The starting design is a 112-residue nanobody that sits against the E3 SUMO-protein ligase NSE2 from Strongyloidea. Every structure and binding effect described here is computed, not measured.

Target sequence: MEAPSEEAANDAADGEDMTVVEVVKSHKDPLGGGLIKDPVKSKYCGHVYDRTTLQQYIDDNRARRNACYQCPYSLCRSKKNMDMRDMVDCPEFLLS

Starting design: EVQLVESGGGLVQAGGSLRLSCVASGITLEDNNIAWYRQPPGNERDWVATIIGHFIRYADSVKGRFTVSRDNAKNTLYLQMNSLEPEDTATYYCWDFQNDIWGQGTLVTVSS

The two are predicted to dock like this:
């Protein structure tokens, strides 16, 4: 039994390890900025992102006129550029 | 298997600079979402910077002082840290989101 010196949280104390159970899989936002707070899921690849940060990723790439801004997960074979219209709300991500 | 190895940490005086390296094997950094995080003593890991392709983001606390870059030929990610302050003291990690792999970390101590 690993003794976590800082089990869950920062200052907020334990808060509930509501997200720990499913995998110790990172709830960290792959696009930066901390944790995924408003999860959306791609209808094409099933990967989950934070809505706000994903919008920034898309907007930044469009502003730079980059030809490719596909799913940020490297193992994803979807070649479609990211589009918010392809996302569905995924609130259950926070429960698991 | 995927490995990330950080290096370049050490003791530096406030106002100084360091460049950290993260060498990857088992993945191609160019094709991956890689981030720098840091863990101050007694605290949780805090996000520092992310690079995905051309998309680069920095935490507000380091914006303007830290710069991320990538050398694809060496499969190495760098974190150039300038104008270091004591609150930058932490163990710095690179993190591959897709594989959920962390490096071992490299300690940066900034003395006042």
């Amino acid at each position: 039994m690993e003794a976590p010196s800082e089990e869950a949280a920062n200052d907020a104390a334990d808060g509930e390890d509501m997200t720990v159970v499913e995998v110790v899989k990172s709830h960290k936002d792959p696009l930066g900025g901390g944790l995924i707070k408003d999860p959306v899921k791609s209808k094409y690849c099933g990967h989950v992102y934070d809505r706000t940060t994903l919008q920034q990723y898309i907007d930044d790439n469009r502003a730079r006129r980059n030809a490719c801004y596909q799913c940020p997960y490297s193992l994803c074979r979807s070649k479609k550029n990211m589009d918010m219209r392809d996302m569905v709300d995924c609130p259950e991500f926070l429960l698991s | 298997e995927v490995q990330l190895v950080e290096s370049g940490g050490g003791l530096v005086q406030a106002g100084g600079s360091l460049r950290l390296s993260c060498v990857a094997s088992g993945i191609t950094l160019e094709d991956n979402n890689i981030a720098w995080y840091r863990q101050p003593p007694g605290n949780e890991r805090d996000w520092v910077a992310t690079i995905i392709g051309h998309f680069i983001r920095y935490a507000d606390s380091v914006k303007g002082r830290f710069t991320v870059s990538r050398d694809n030929a060496k499969n190495t990610l760098y974190l150039q840290m300038n104008s270091l302050e004591p609150e930058d003291t932490a163990t710095y990690y690179c993190w591959d989101f897709q594989n959920d792999i962390w490096g071992q970390g490299t300690l940066v101590t900034v003395s006042s």

Numbering is sequential along each chain, not by antibody convention. The nanobody gathers around the target's Lys28–Gly33 loop. Its Tyr37, Trp95 and Trp102 meet Lys28, its Trp47 covers Gly32 and Gly33, and its Thr50, Ile52 and Phe55 surround Leu31. In CDR1, Asn33 rests on the target's Pro30 and hydrogen-bonds to its backbone, while CDR3's Phe97 lies against Pro30 and Tyr73.

The predicted effect of N33K + F55M on binding is negative. The model cannot place this design reliably. Lysine is probably too long to copy Asn33's hydrogen bond, and methionine lacks the flat face that Phe55 lays against the target's Leu31, Gln56, Tyr57 and Asp60. Either swap could be responsible.

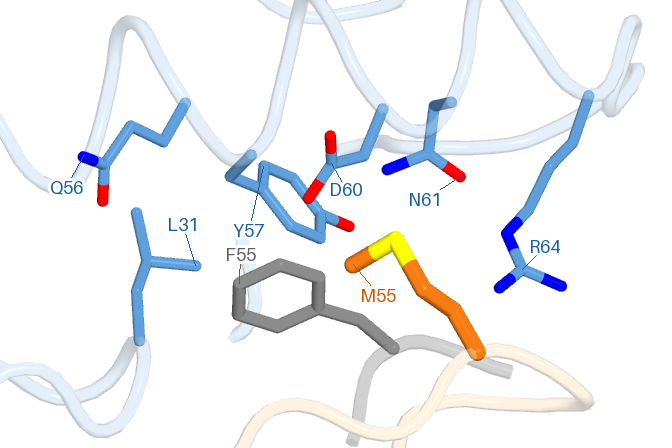
F55M beside the target's Leu31, Gln56, Tyr57 and Asp60, with the old side chain gray, the new one orange and target residues blue. Throughout, dashed lines are the polar contacts of just the one model drawn; the description keeps to bonds found in a majority of the models.

If D31N + N33D is made, the binder is expected to bind worse. No dependable pose emerges. The binder's Asp31 only grazes the target's Ser74, but aspartate at 33 lacks the amide that can donate a hydrogen bond to Pro30's backbone, a plausible cost.

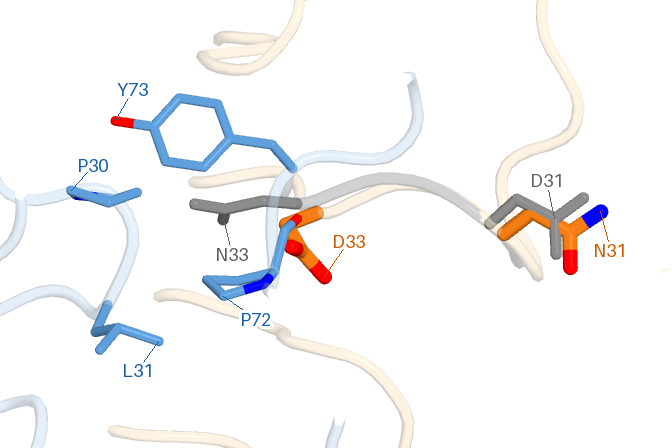
D31N + N33D laid onto the earlier pose, near the target's Pro30, Leu31, Pro72 and Tyr73.

Introducing N33T + F55D lowers the predicted affinity. The placement is again uncertain. Threonine shortens the reach toward the target's Pro30, and aspartate replaces a ring with a negative charge near the target's Asp60, where repulsion seems likely.

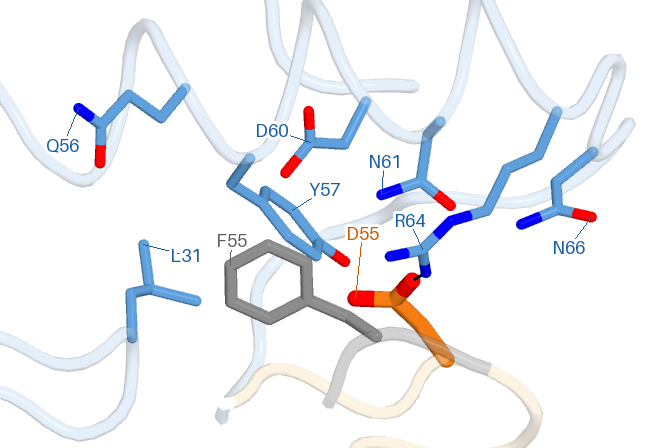
F55D with the target's Leu31, Gln56, Tyr57 and Asp60.

With E30K, modelled binding comes out about equal to the best design so far, still the starting one. Neither side chain at this CDR1 position keeps any contact with the target, which probably explains why reversing the charge matters so little. The swap is not kept.

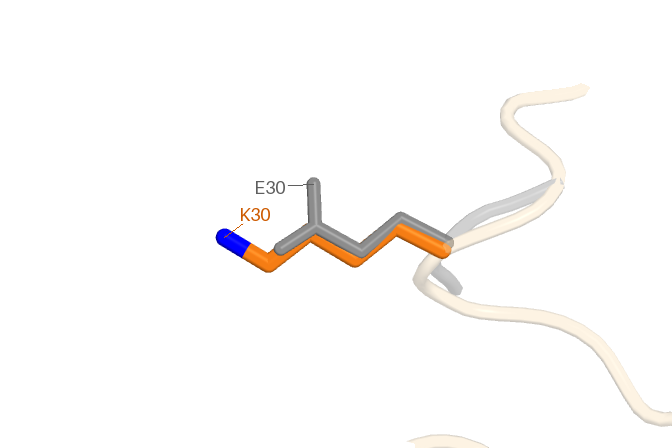
E30K, with the old binder laid onto the new pose and no target residue close enough to draw.

The computed effect of N32L + F55P is negative. The binder finds no settled position. Its Asn32 merely brushes the target's Ser74, whereas proline at 55 removes a well-engaged ring and may also bend CDR2.

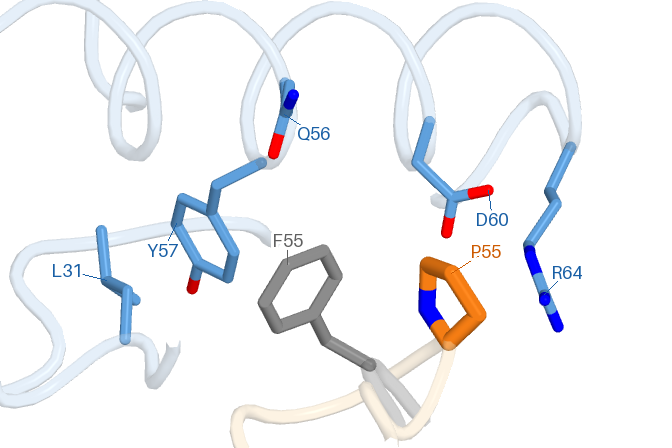
F55P laid onto the earlier pose, by the target's Leu31, Gln56, Tyr57 and Asp60.

If H54N + D100G is made, the binder is predicted to bind worse. Its pose becomes doubtful. His54 in CDR2 only skims the target's Arg64 and Asn66, and Asp100 in CDR3 its Val24 and Lys25, so the contacts hardly explain the result.

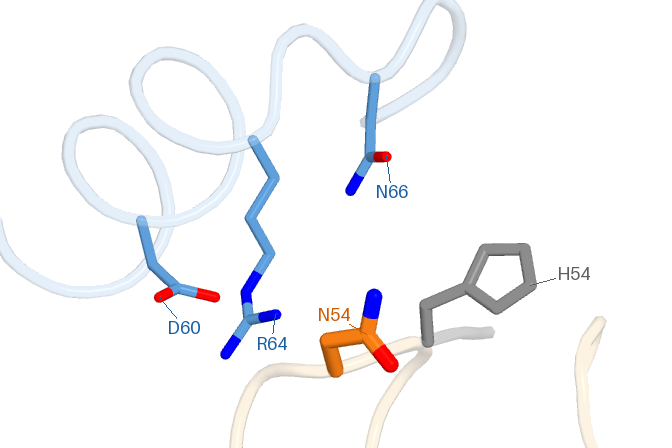
H54N near the target's Asp60, Arg64 and Asn66.

Introducing N33I + Q98V lowers the expected affinity. There is no trustworthy complex to inspect. Both amides give way to branched hydrocarbons, which can neither hydrogen-bond to the target's Pro30 nor offer a polar group to its Pro72–Ser74 stretch, lightly touched by the binder's Gln98.

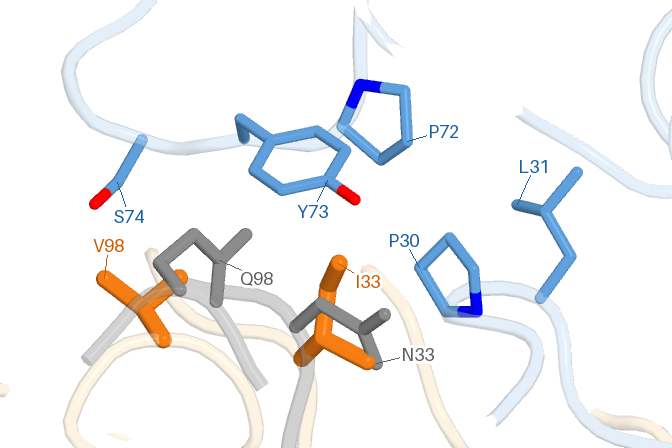
N33I + Q98V with the target's Pro30, Leu31, Pro72, Tyr73 and Ser74.

With F55V + F97Y, predicted binding comes out weaker than for the best design so far. The docking is unreliable. Valine may be too small to span the target's Leu31 and neighboring helix, and tyrosine adds a hydroxyl that may not fit near its Pro30 and Tyr73.

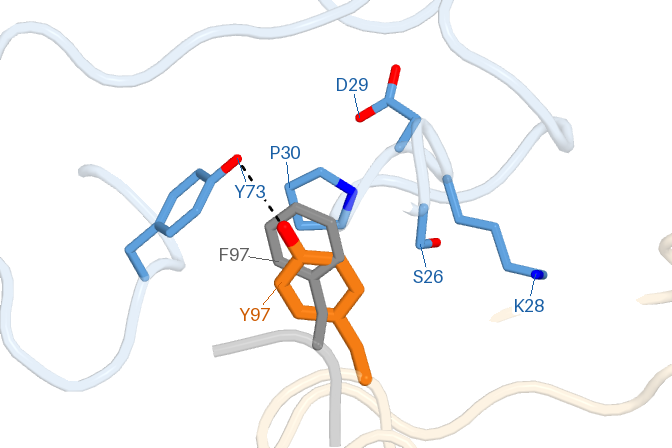
F97Y among the target's Lys28, Asp29, Pro30 and Tyr73.

The modelled effect of Q98K + N99Y is neutral. The binder's Lys98 settles against the target's Ser74 and Leu75, more closely engaged than the glutamine, while position 99 stays out of contact. Meanwhile the binder's Tyr37 leaves the target's Lys28, so gain and loss may cancel. Neither swap is carried forward.

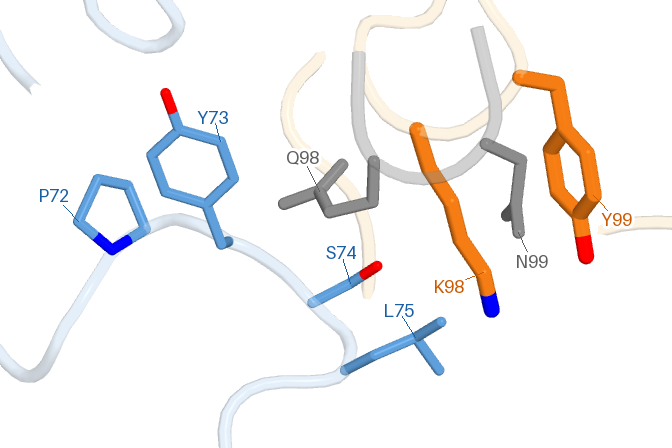
Q98K + N99Y beside the target's Pro72, Tyr73, Ser74 and Leu75.

If D31I + N32H is made, the binder is expected to bind worse. The model cannot settle on a pose. Both original residues only graze the target's Ser74, so lost contacts say little; perhaps the bulkier pair disturbs CDR1.

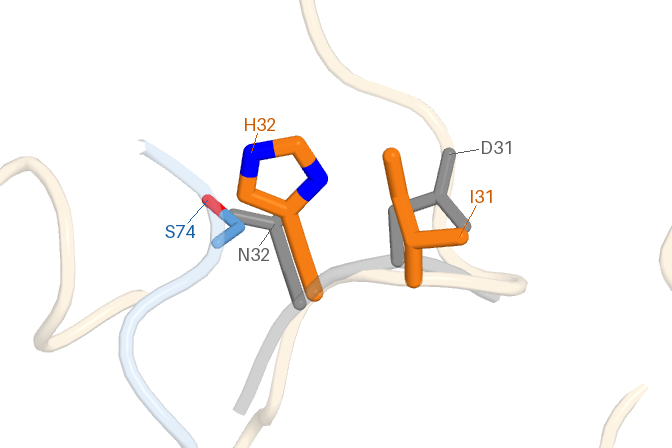
D31I + N32H laid onto the earlier pose, near the target's Ser74.

Introducing R57F + F97K lowers the computed affinity. The binder's position is left in doubt. Its Arg57 makes only glancing contact with the target's Leu31 and Gln56, but lysine at 97 removes the ring from Pro30 and Tyr73 and brings a positive charge toward the target's Lys28, both plausible costs.

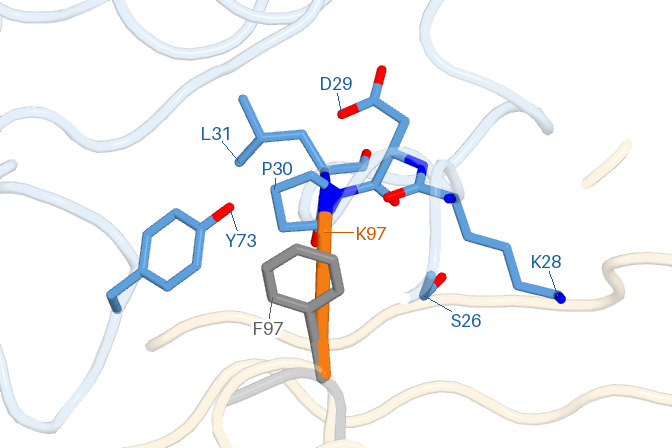
F97K laid onto the earlier pose, with the target's Lys28, Pro30 and Tyr73.

With R57I, predicted binding comes out weaker than for the best design so far. This swap alone leaves the placement uncertain, which the arginine's faint contacts with the target's Leu31 and Gln56 do not explain.

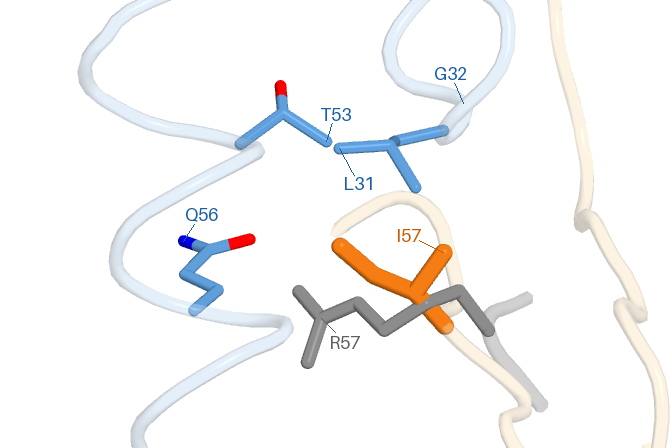
R57I near the target's Leu31, Gly32, Thr53 and Gln56.

The predicted effect of D31G + N33P is positive. The pose shifts, and the binder's Gly31 stays clear of the target. Its Pro33 gives up the hydrogen bond but nestles against the target's Pro30 and Pro72. A compact nonpolar ring seems suited to these prolines, though glycine may also help by letting CDR1 adjust. The pair is kept in the best design so far.

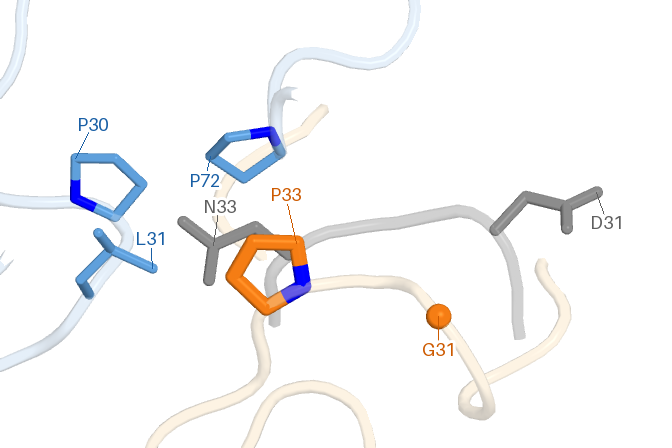
D31G + N33P with the target's Pro30, Leu31 and Pro72.

If H54M + F97Q is made, the binder is predicted to bind far worse. No convincing pose survives. The binder's His54 now lies against the target's Arg64, and its Phe97 against Pro30 and Tyr73. Trading both rings for flexible chains probably loosens the two patches together.

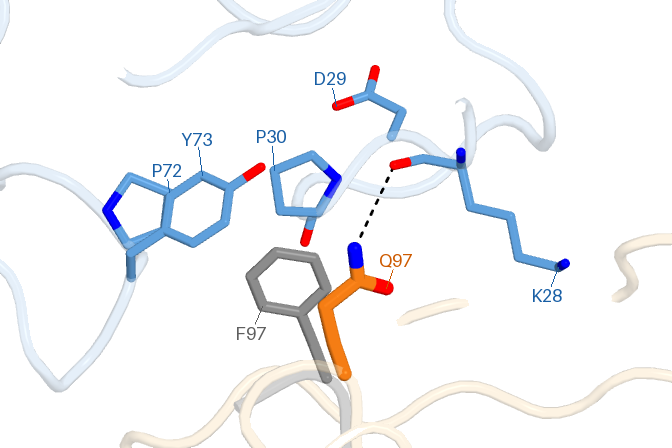
F97Q among the target's Lys28, Asp29, Pro30, Pro72 and Tyr73.

Introducing Q98N raises the predicted affinity. In the shifted pose, the binder's Gln98 already touches and hydrogen-bonds to the target's Ser74. Asparagine, one carbon shorter, bonds to the backbone of Pro72 and Ser74 and rests against Tyr73 and Ser74, suggesting a better match in length to this loop. Elsewhere, the binder's Arg57 gains a hydrogen bond to the backbone of the target's Gly32. The swap is carried forward.

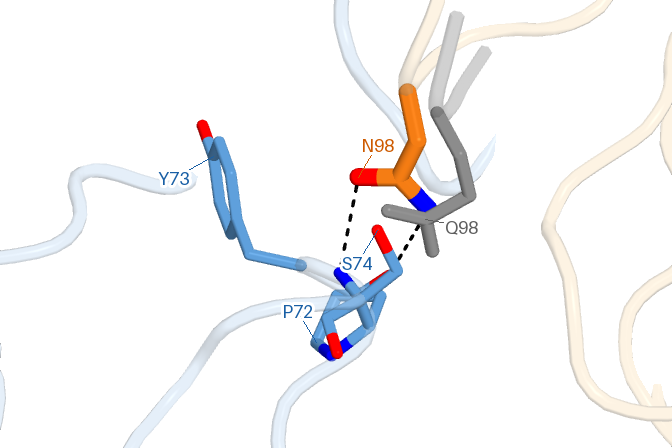
Q98N beside the target's Pro72, Tyr73 and Ser74.

With I52V + R57I, computed binding comes out stronger than for the best design so far. The binder's Val52 keeps the isoleucine's contact with the target's Tyr57 but lets go of Pro72. Its Ile57 only brushes the target, giving up the arginine's hydrogen bonds to Gly32 and Gln56 and its firmer contact with Thr53. Meanwhile the binder's Trp47 extends onto the target's Gly34, so smaller side chains may let this face settle closer. R57I alone fared worse in the starting design, so its effect may depend on Val52 or the shifted pose. Both swaps are kept.

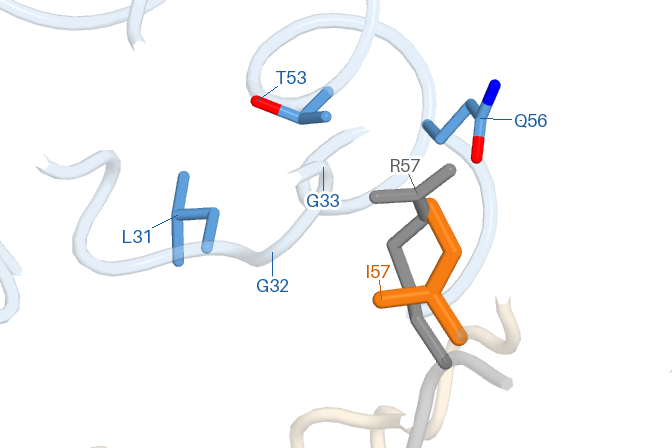
R57I with the target's Leu31, Gly32, Gly33, Thr53 and Gln56.

The expected effect of I57W on binding is negative. Tryptophan presses on the target's Gly32 and Gln56, where isoleucine made only light contact. The added contact does not explain the decline, though the ring's bulk may be awkward here.

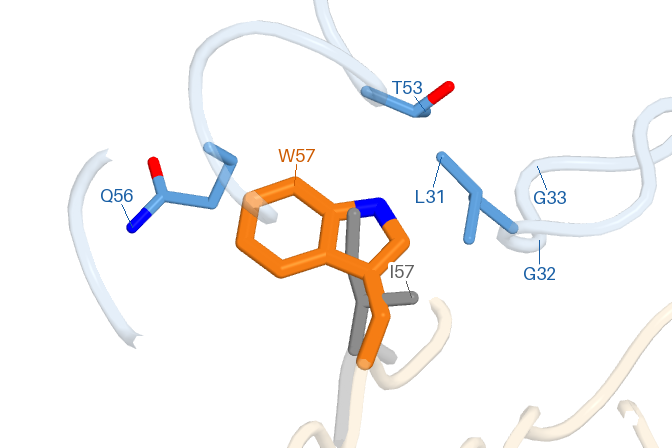
I57W near the target's Leu31, Gly32, Thr53 and Gln56.

If P33N + V52L is made, the binder is predicted to bind worse. Its Asn33 recovers the hydrogen bond to the backbone of the target's Pro30 but loses proline's snug contact with Pro30 and Pro72. The binder's Leu52 reaches Pro72 as well as Tyr57, and its Phe97 picks up the target's Lys28. These gains apparently fail to make up for the proline, although leucine could itself be a poor fit.

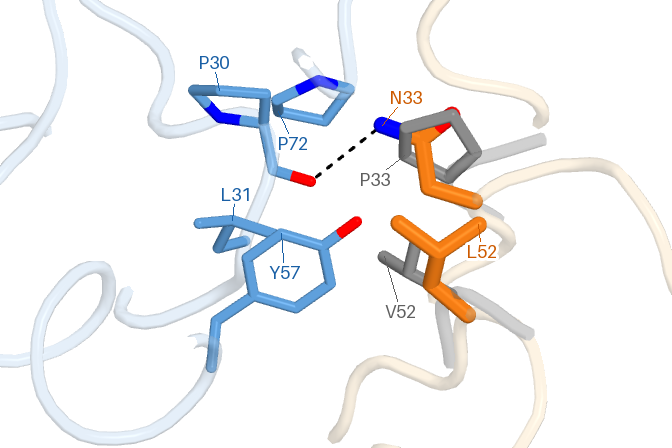
P33N + V52L with the target's Pro30, Leu31, Tyr57 and Pro72.

The best design overall carries D31G + N33P + I52V + R57I + Q98N. It is predicted to bind far better than the start, and its interface is modelled with confidence.

Final design: EVQLVESGGGLVQAGGSLRLSCVASGITLEGNPIAWYRQPPGNERDWVATIVGHFIIYADSVKGRFTVSRDNAKNTLYLQMNSLEPEDTATYYCWDFNNDIWGQGTLVTVSS

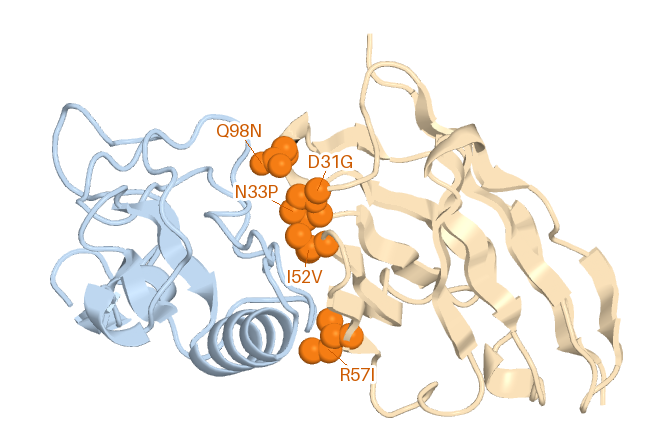
The final complex, with the target pale blue, the binder pale orange and side chains that differ from the start as orange spheres.

For this target, the predictions favor a largely aromatic, nonpolar surface around its Lys28–Gly34 loop. The binder's Trp95 meets Lys28, its Trp47 covers the glycines, and its Thr50 lies against Leu31 and Gly32. Its Phe55 bridges Leu31 and the helix bearing Gln56, Tyr57 and Asp60, while its Phe97 covers Asp29, Pro30 and Tyr73. Every design replacing either phenylalanine fares worse, though always alongside another swap.

Around that core, the predictions favor compact side chains on the binder: proline at 33 against the target's Pro30 and Pro72, accompanied by glycine at 31, and valine at 52 against the target's Tyr57, paired with isoleucine at 57. At the edges, they favor the binder's short amide Asn98, bonding to the backbone of Pro72 and Ser74, and keeping its His54, which lies against the target's Arg64 and makes a backbone hydrogen bond with it. They argue against tryptophan at binder position 57 and against charges in place of the phenylalanines, and show little to gain from the swaps tried at binder positions 30 and 99, which make no lasting contact.